The site on the heat shock protein HslJ from Flavobacterium croceum posed a mixed chemical problem. A binder had to cover a strand surface bearing Tyr78, Arg82, Ser84, Met86 and Thr91, together with a loop from Lys108 to Met114 in which hydrophobic side chains lay among polar groups.

Target sequence: MKYSVILTIAIVQITLLSCTKKITENNNTKNSTLTEMPKTIEDVSLLNGRKFMIVEINDTPISFDSENKKDKYIVHFYEKGRFSAMAGCNTLGGSYEQGEGNTISFSKILSTMMVCEDMKAERSFSTALAKVDNFTINNNVLVLRATTKILVKLQEIK

Starting binder: PPKPIVEILYVKDKDGKEHPVPARIEADDLEDVKSFFRIVLEHHPGEMYFRLNGILALFVDDEIIVLPN

Computed backbone of the complex, before any changes:
């Protein structure tokens, strides 16, 4: 065979011995192709099945104590674009849609109407969710943003 | 068609105790109502009593059952 084909080479065993390859490409046997690199699609659903604790809303850290416990500040992403959240005492549920380039939007948000001593964090959280249009996630830290403005910081939990 | 309007009255746990979980929501359709109810029931396990467009109903075992008034 001619150039740019296959070669790999290797197969010299069956017979006795015969022929190939190539180049410069040490043997990694491969296809392809150097035109690269297809993007993997495994990143399409980066959030599904993951839970996060809210640690900061609008640059204000959440102050946890015996009355303001961490288990009241949880966001959980489910399959089929559903999510649940608490940022205080009310339960929120709705939809999220993740698109290309780490874009995300939240919609169809429904909430219980319990009355608690401090409602400021959950109002800020609900207002922030309506504005979010993208996210970054590195290691276990999720950041929800509107353009370049950080609105919510979260840390993954198990 | 008009959107479902839901008012949650309470969740009755397996011991028969009623736990208030007030909510008044307007959802896009009944599937969104059920999806929200499943989330609420994760935090408040039991049978949910609510009004759907003013009609008393029960959500249990992923089904809505209309109740007599």

The starting binder met the target loop mainly through residues 21 to 28, spanning its third strand, while its first helix reached both the loop and the strands. All structures and binding effects described here were computed, and none was measured. Each candidate was built on and compared with the reference, the best design up to that point.

## Candidate 1: Ile25Gln

Against the target, the Ile25Gln variant was predicted to outperform the starting design. On the third strand, isoleucine had packed against target Leu110. Glutamine kept that contact, added packing on Ser111 and hydrogen-bonded to its backbone, which a hydrocarbon side chain cannot do. This bond probably contributed to the gain, as may new packing by binder Ala27 and His43, although Asp32 lost its salt bridge to target Lys108. The candidate became the reference.

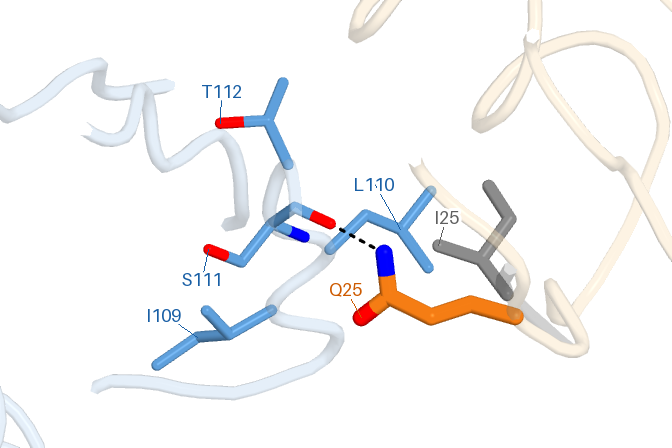
Ile25Gln near target Ile109 to Thr112, with the old side chain in gray, the new one in orange and target residues in blue. The close-ups each come from a single predicted structure, whose polar contacts are dashed; the text goes by what most predictions agree on, which may be fewer bonds.

## Candidate 2: Ala23Leu

For Ala23Leu, the prediction was a large reduction in binding. Alanine, also on the third strand, had rested against target Thr112, whereas leucine only grazed Leu110 to Met113. Binder Gln25 lost its packing on Ser111, and Phe36 reached target Leu92 and Gly93, suggesting that the extra bulk had shifted the binder.

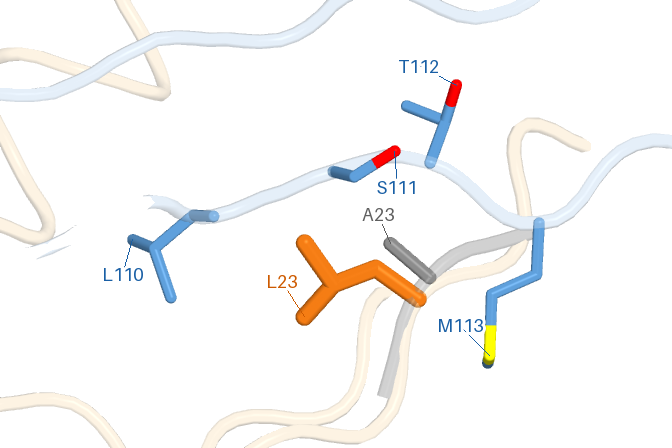
Ala23Leu beside target Leu110 to Met113.

## Candidate 3: Ala23Ile and Asp32Glu

For modelled binding, Ala23Ile with Asp32Glu was very harmful. In the reference, Ala23 contacted target Thr112, and Asp32, on the helix, now formed a salt bridge with target Arg82. The candidate could not be placed reliably on the target. Crowding at position 23 was plausible, but the two effects could not be separated.

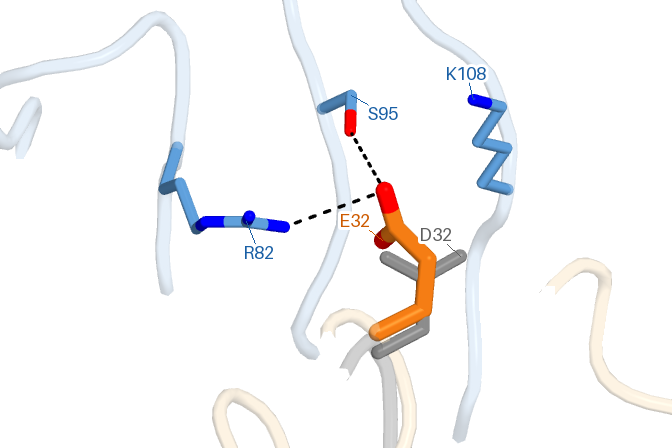
Asp32Glu with target Arg82, Ser95 and Lys108.

## Candidate 4: Asp32Arg

When Asp32Arg was introduced, predicted binding held steady. The salt bridge to target Arg82 gave way to a hydrogen bond with Ser95 and packing against Lys108, despite the proximity of like charges. Binder Phe36, Val40 and His44 also gained contacts. Either these offset the loss or the salt bridge had contributed little. The reference was retained.

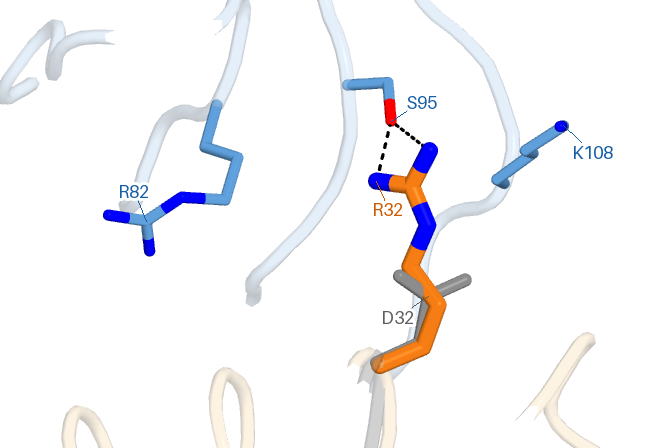
Asp32Arg with target Arg82, Ser95 and Lys108, the old binder superimposed on the new pose.

## Candidate 5: Arg24Trp and Glu26Phe

With Arg24Trp and Glu26Phe, computed binding deteriorated sharply. Both replaced charged residues on the third strand with aromatic ones. Tryptophan packed against target Met113, which arginine had only brushed, and phenylalanine remained as marginal to Leu110 as glutamate had been. These contacts did not account for the decline.

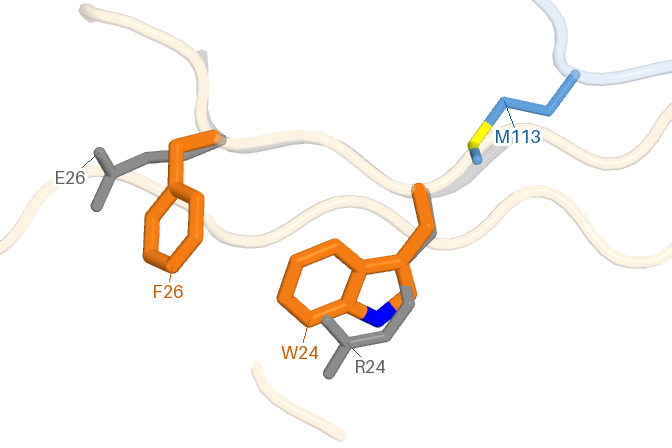
Arg24Trp and Glu26Phe with target Met113.

## Candidate 6: Ala23Arg

On this prediction, Ala23Arg would make binding much weaker. Where alanine had fitted against target Thr112, the long, charged arginine left the model without a dependable binding arrangement. As with leucine, limited room beside the target loop was a likely cause.

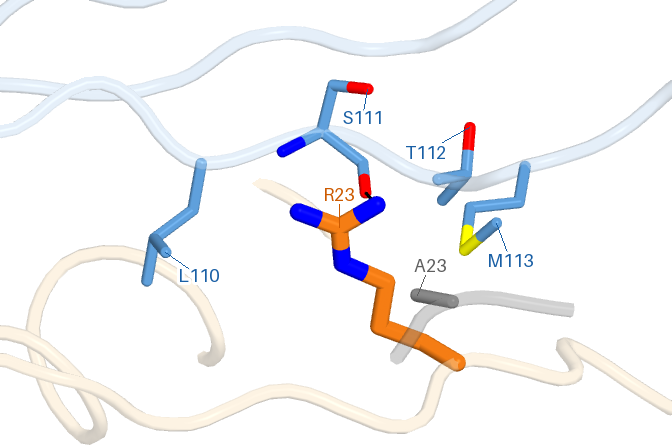
Ala23Arg beside target Leu110 to Met113.

## Candidate 7: Pro22Glu

The Pro22Glu variant performed far worse than the reference in the model. Proline, in the loop preceding the third strand, had packed against target Met114 and formed a backbone-to-backbone hydrogen bond with Met113. Glutamate preserved the bond but not the packing, and binder Gln25 no longer packed on Ser111. The proline ring may have supplied both a nonpolar surface and a restraint on the backbone.

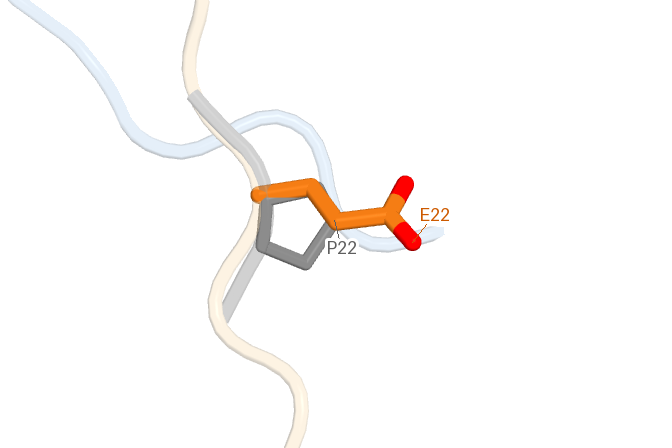
Pro22Glu, with the old binder superimposed on the new pose and no target residue near enough to be drawn.

## Candidate 8: Arg24Val and Ser35Asn

Arg24Val and Ser35Asn were assessed together and predicted to enhance binding. Valine, a branched residue well suited to strands, packed against target Met113, which arginine had scarcely reached. On the helix, asparagine packed against target Arg82 in place of serine's hydrogen bond. Binder Phe36 gained contact with Thr112, while Gln25 lost packing on Ser111. Neither substitution could be credited alone, and both passed into the new reference.

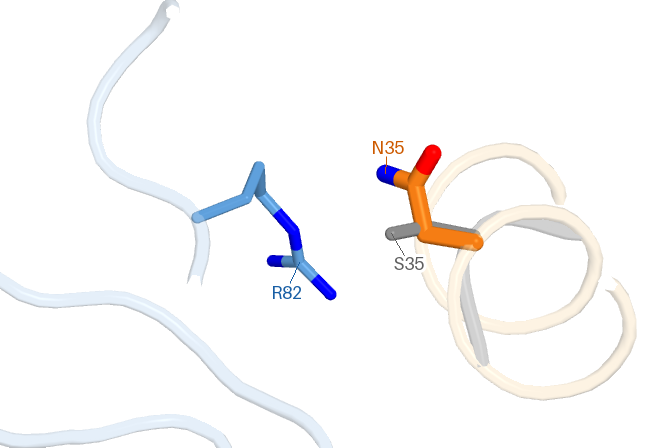
Ser35Asn beside target Arg82.

## Candidate 9: Asp32Gln and Val40Gln

The combination of Asp32Gln and Val40Gln was strongly detrimental to predicted binding. Both helix positions had been in only light contact, Asp32 with target Lys108 and Leu110, and Val40 with Thr91 and Thr112. No credible pose emerged for the candidate. The earlier tolerance of arginine at 32 cast suspicion on the larger, polar residue at 40, but that substitution was not tested alone.

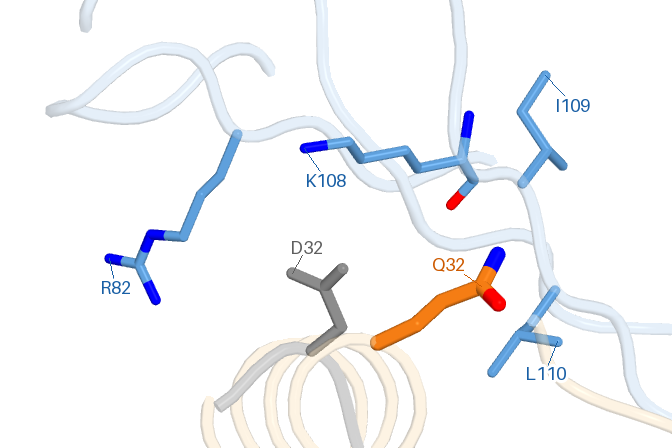
Asp32Gln with target Arg82, Lys108, Ile109 and Leu110.

## Candidate 10: Gln25Gly

When Gln25Gly was introduced, modelled binding declined. Glycine lost the hydrogen bond to the backbone of target Ser111 and most of the contact with Leu110. Binder Pro22, Ala27 and Phe36 also lost packing on the target loop, suggesting that glutamine had helped to seat its neighbours. Glycine may also have loosened the strand.

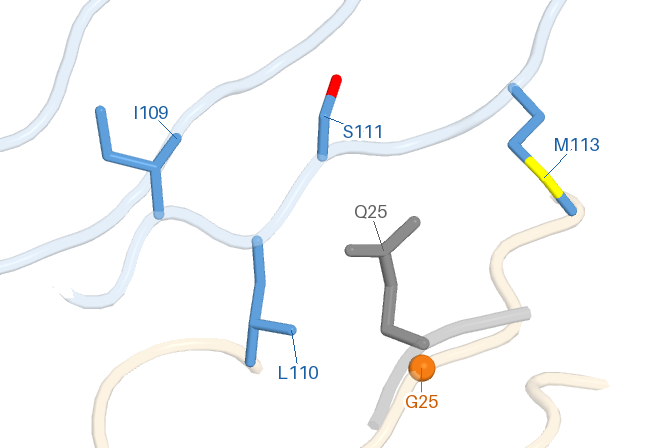
Gln25Gly with target Ile109, Leu110, Ser111 and Met113.

## Candidate 11: Pro22Gln

With Pro22Gln, predicted binding fell far below that of the reference. The backbone bond to target Met113 again survived while the packing on Met114 disappeared. Binder Val21, Val24 and Ile39 lost contacts too, although Val40 and His43 gained interactions with target Thr91. Because glutamine is neutral, charge alone seemed unlikely to explain the earlier glutamate result.

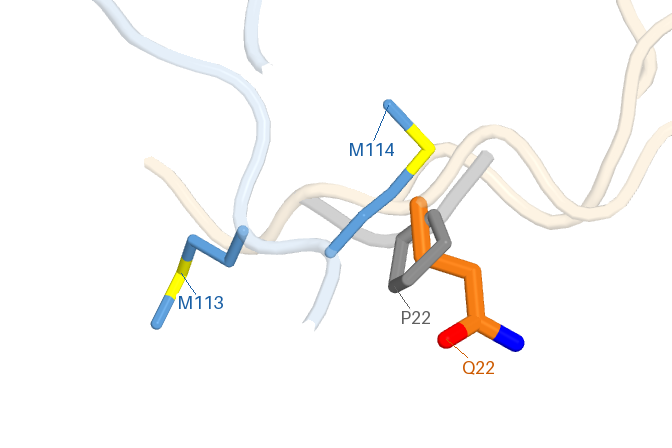
Pro22Gln beside target Met113 and Met114.

## Candidate 12: Asn35Asp

On this prediction, Asn35Asp would leave binding essentially unchanged. Aspartate retained asparagine's packing against target Arg82 and added a salt bridge to it. Exposed ion pairs often yield little once the cost of shedding water is paid, which may have applied here. Asparagine was kept.

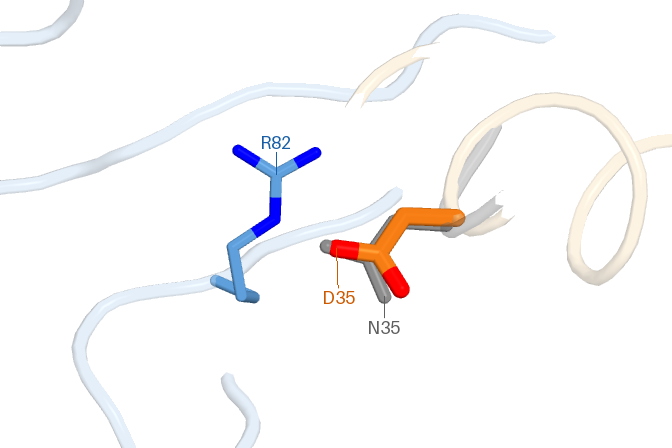
Asn35Asp beside target Arg82.

## Candidate 13: Pro22Phe

The Pro22Phe variant was computed to perform much worse than the reference. Phenylalanine maintained the backbone bond to target Met113 but, although hydrophobic, did not reproduce the packing on Met114. Acidic, neutral polar and aromatic replacements had now behaved alike, pointing to proline's particular shape or rigidity.

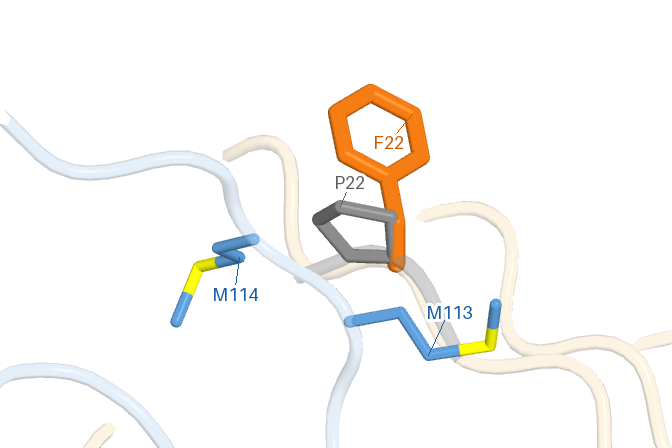
Pro22Phe beside target Met113 and Met114.

## Candidate 14: Ala23Ser

For Ala23Ser, the prediction was enhanced binding. In this reference, alanine made only glancing contact with target Ser111 to Met113, whereas serine hydrogen-bonded to the Ser111 backbone. Binder Gln25 gained packing on Met113 as Val24 lost it, and Val40 settled against Thr112. The hydroxyl apparently added a polar contact while remaining small enough for a space that had not accommodated leucine or arginine. The candidate became the reference.

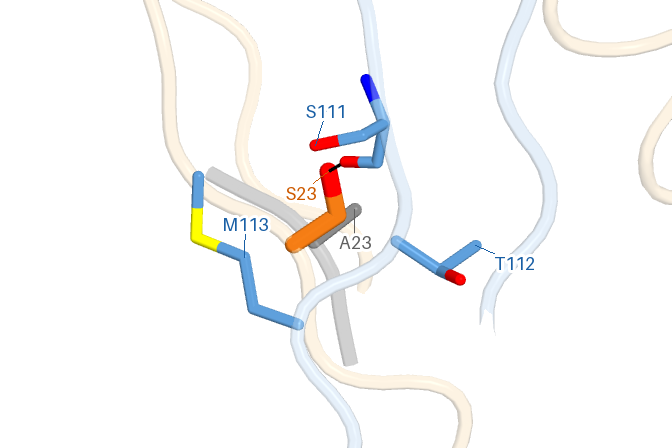
Ala23Ser beside target Ser111, Thr112 and Met113.

## Candidate 15: His43Arg

For predicted binding, His43Arg was inconsequential. Histidine, late in the helix, had packed against target Met86 and Thr91, and arginine kept only the Met86 contact. The contact with Thr91 therefore appeared dispensable at this position. The reference was unchanged.

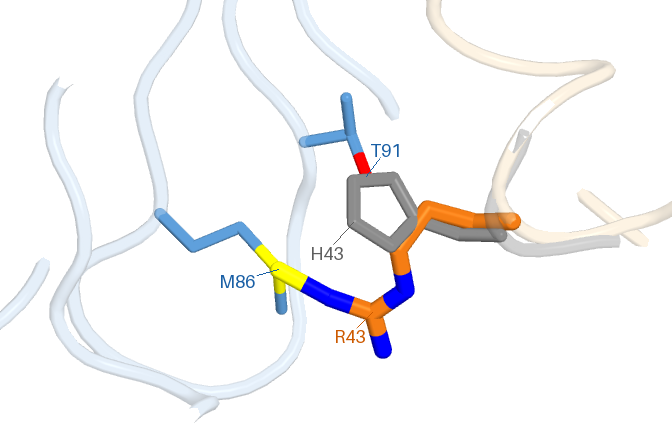
His43Arg with target Met86 and Thr91.

## Candidate 16: Lys34Leu and His43Arg

When Lys34Leu and His43Arg were introduced together, computed binding stayed about level. Neither lysine nor leucine at helix position 34 made persistent contact with the target. Arg43 again kept the Met86 packing and lost Thr91, this time lying near the like charge of target Lys72 without evident penalty. Neither substitution was retained.

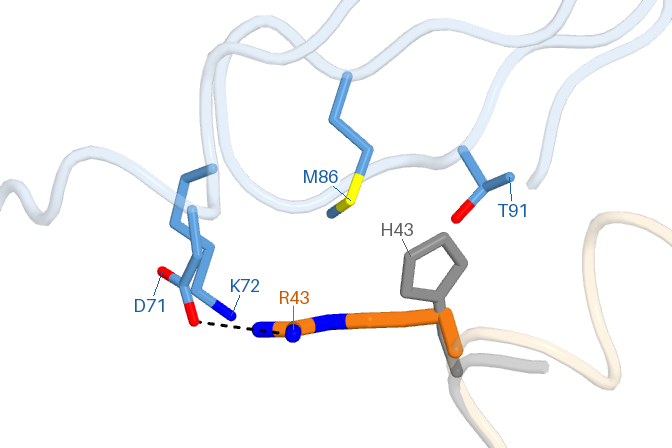
His43Arg with target Asp71, Lys72, Met86 and Thr91.

## Final design and preferences of the site

The best design overall was candidate 14, which carried Ala23Ser, Arg24Val, Ile25Gln and Ser35Asn. It was predicted to bind far better than the starting design, and its interface was modelled with confidence.

Final binder: PPKPIVEILYVKDKDGKEHPVPSVQEADDLEDVKNFFRIVLEHHPGEMYFRLNGILALFVDDEIIVLPN

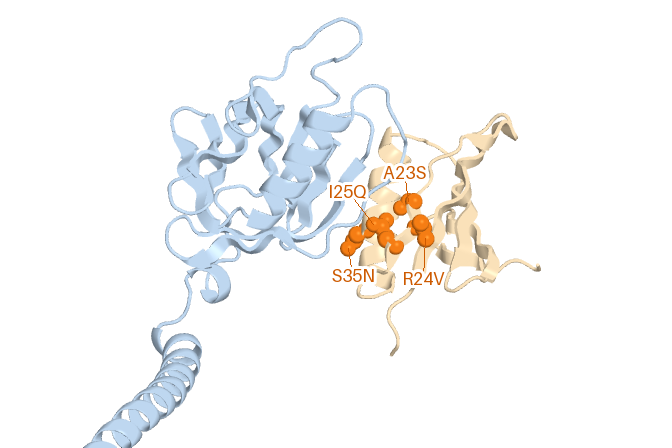
The final complex, with the target in pale blue, the binder in pale orange and side chains differing from the start as orange spheres.

The predictions favored a binder that lay closely along the target loop and hydrogen-bonded to its backbone. This called for proline at binder position 22 against target Met113 and Met114, a small hydroxyl residue at 23 directed at the Ser111 backbone, and glutamine at 25 reaching the same backbone while packing on Leu110. Valine at 24 and asparagine at 35 were favored as a pair. Binder Val21, Phe36, Ile39 and Val40 supplied nonpolar packing on target Leu110 to Thr112, Ser84 and Thr91, although none was varied alone.

Added charge brought no predicted benefit at binder positions 35 or 43, nor did charge reversal at 32. The predictions argued against replacing Pro22, placing bulky residues at 23 or removing the side chain at 25, and against the paired introduction of aromatics at 24 and 26 or glutamines at 32 and 40.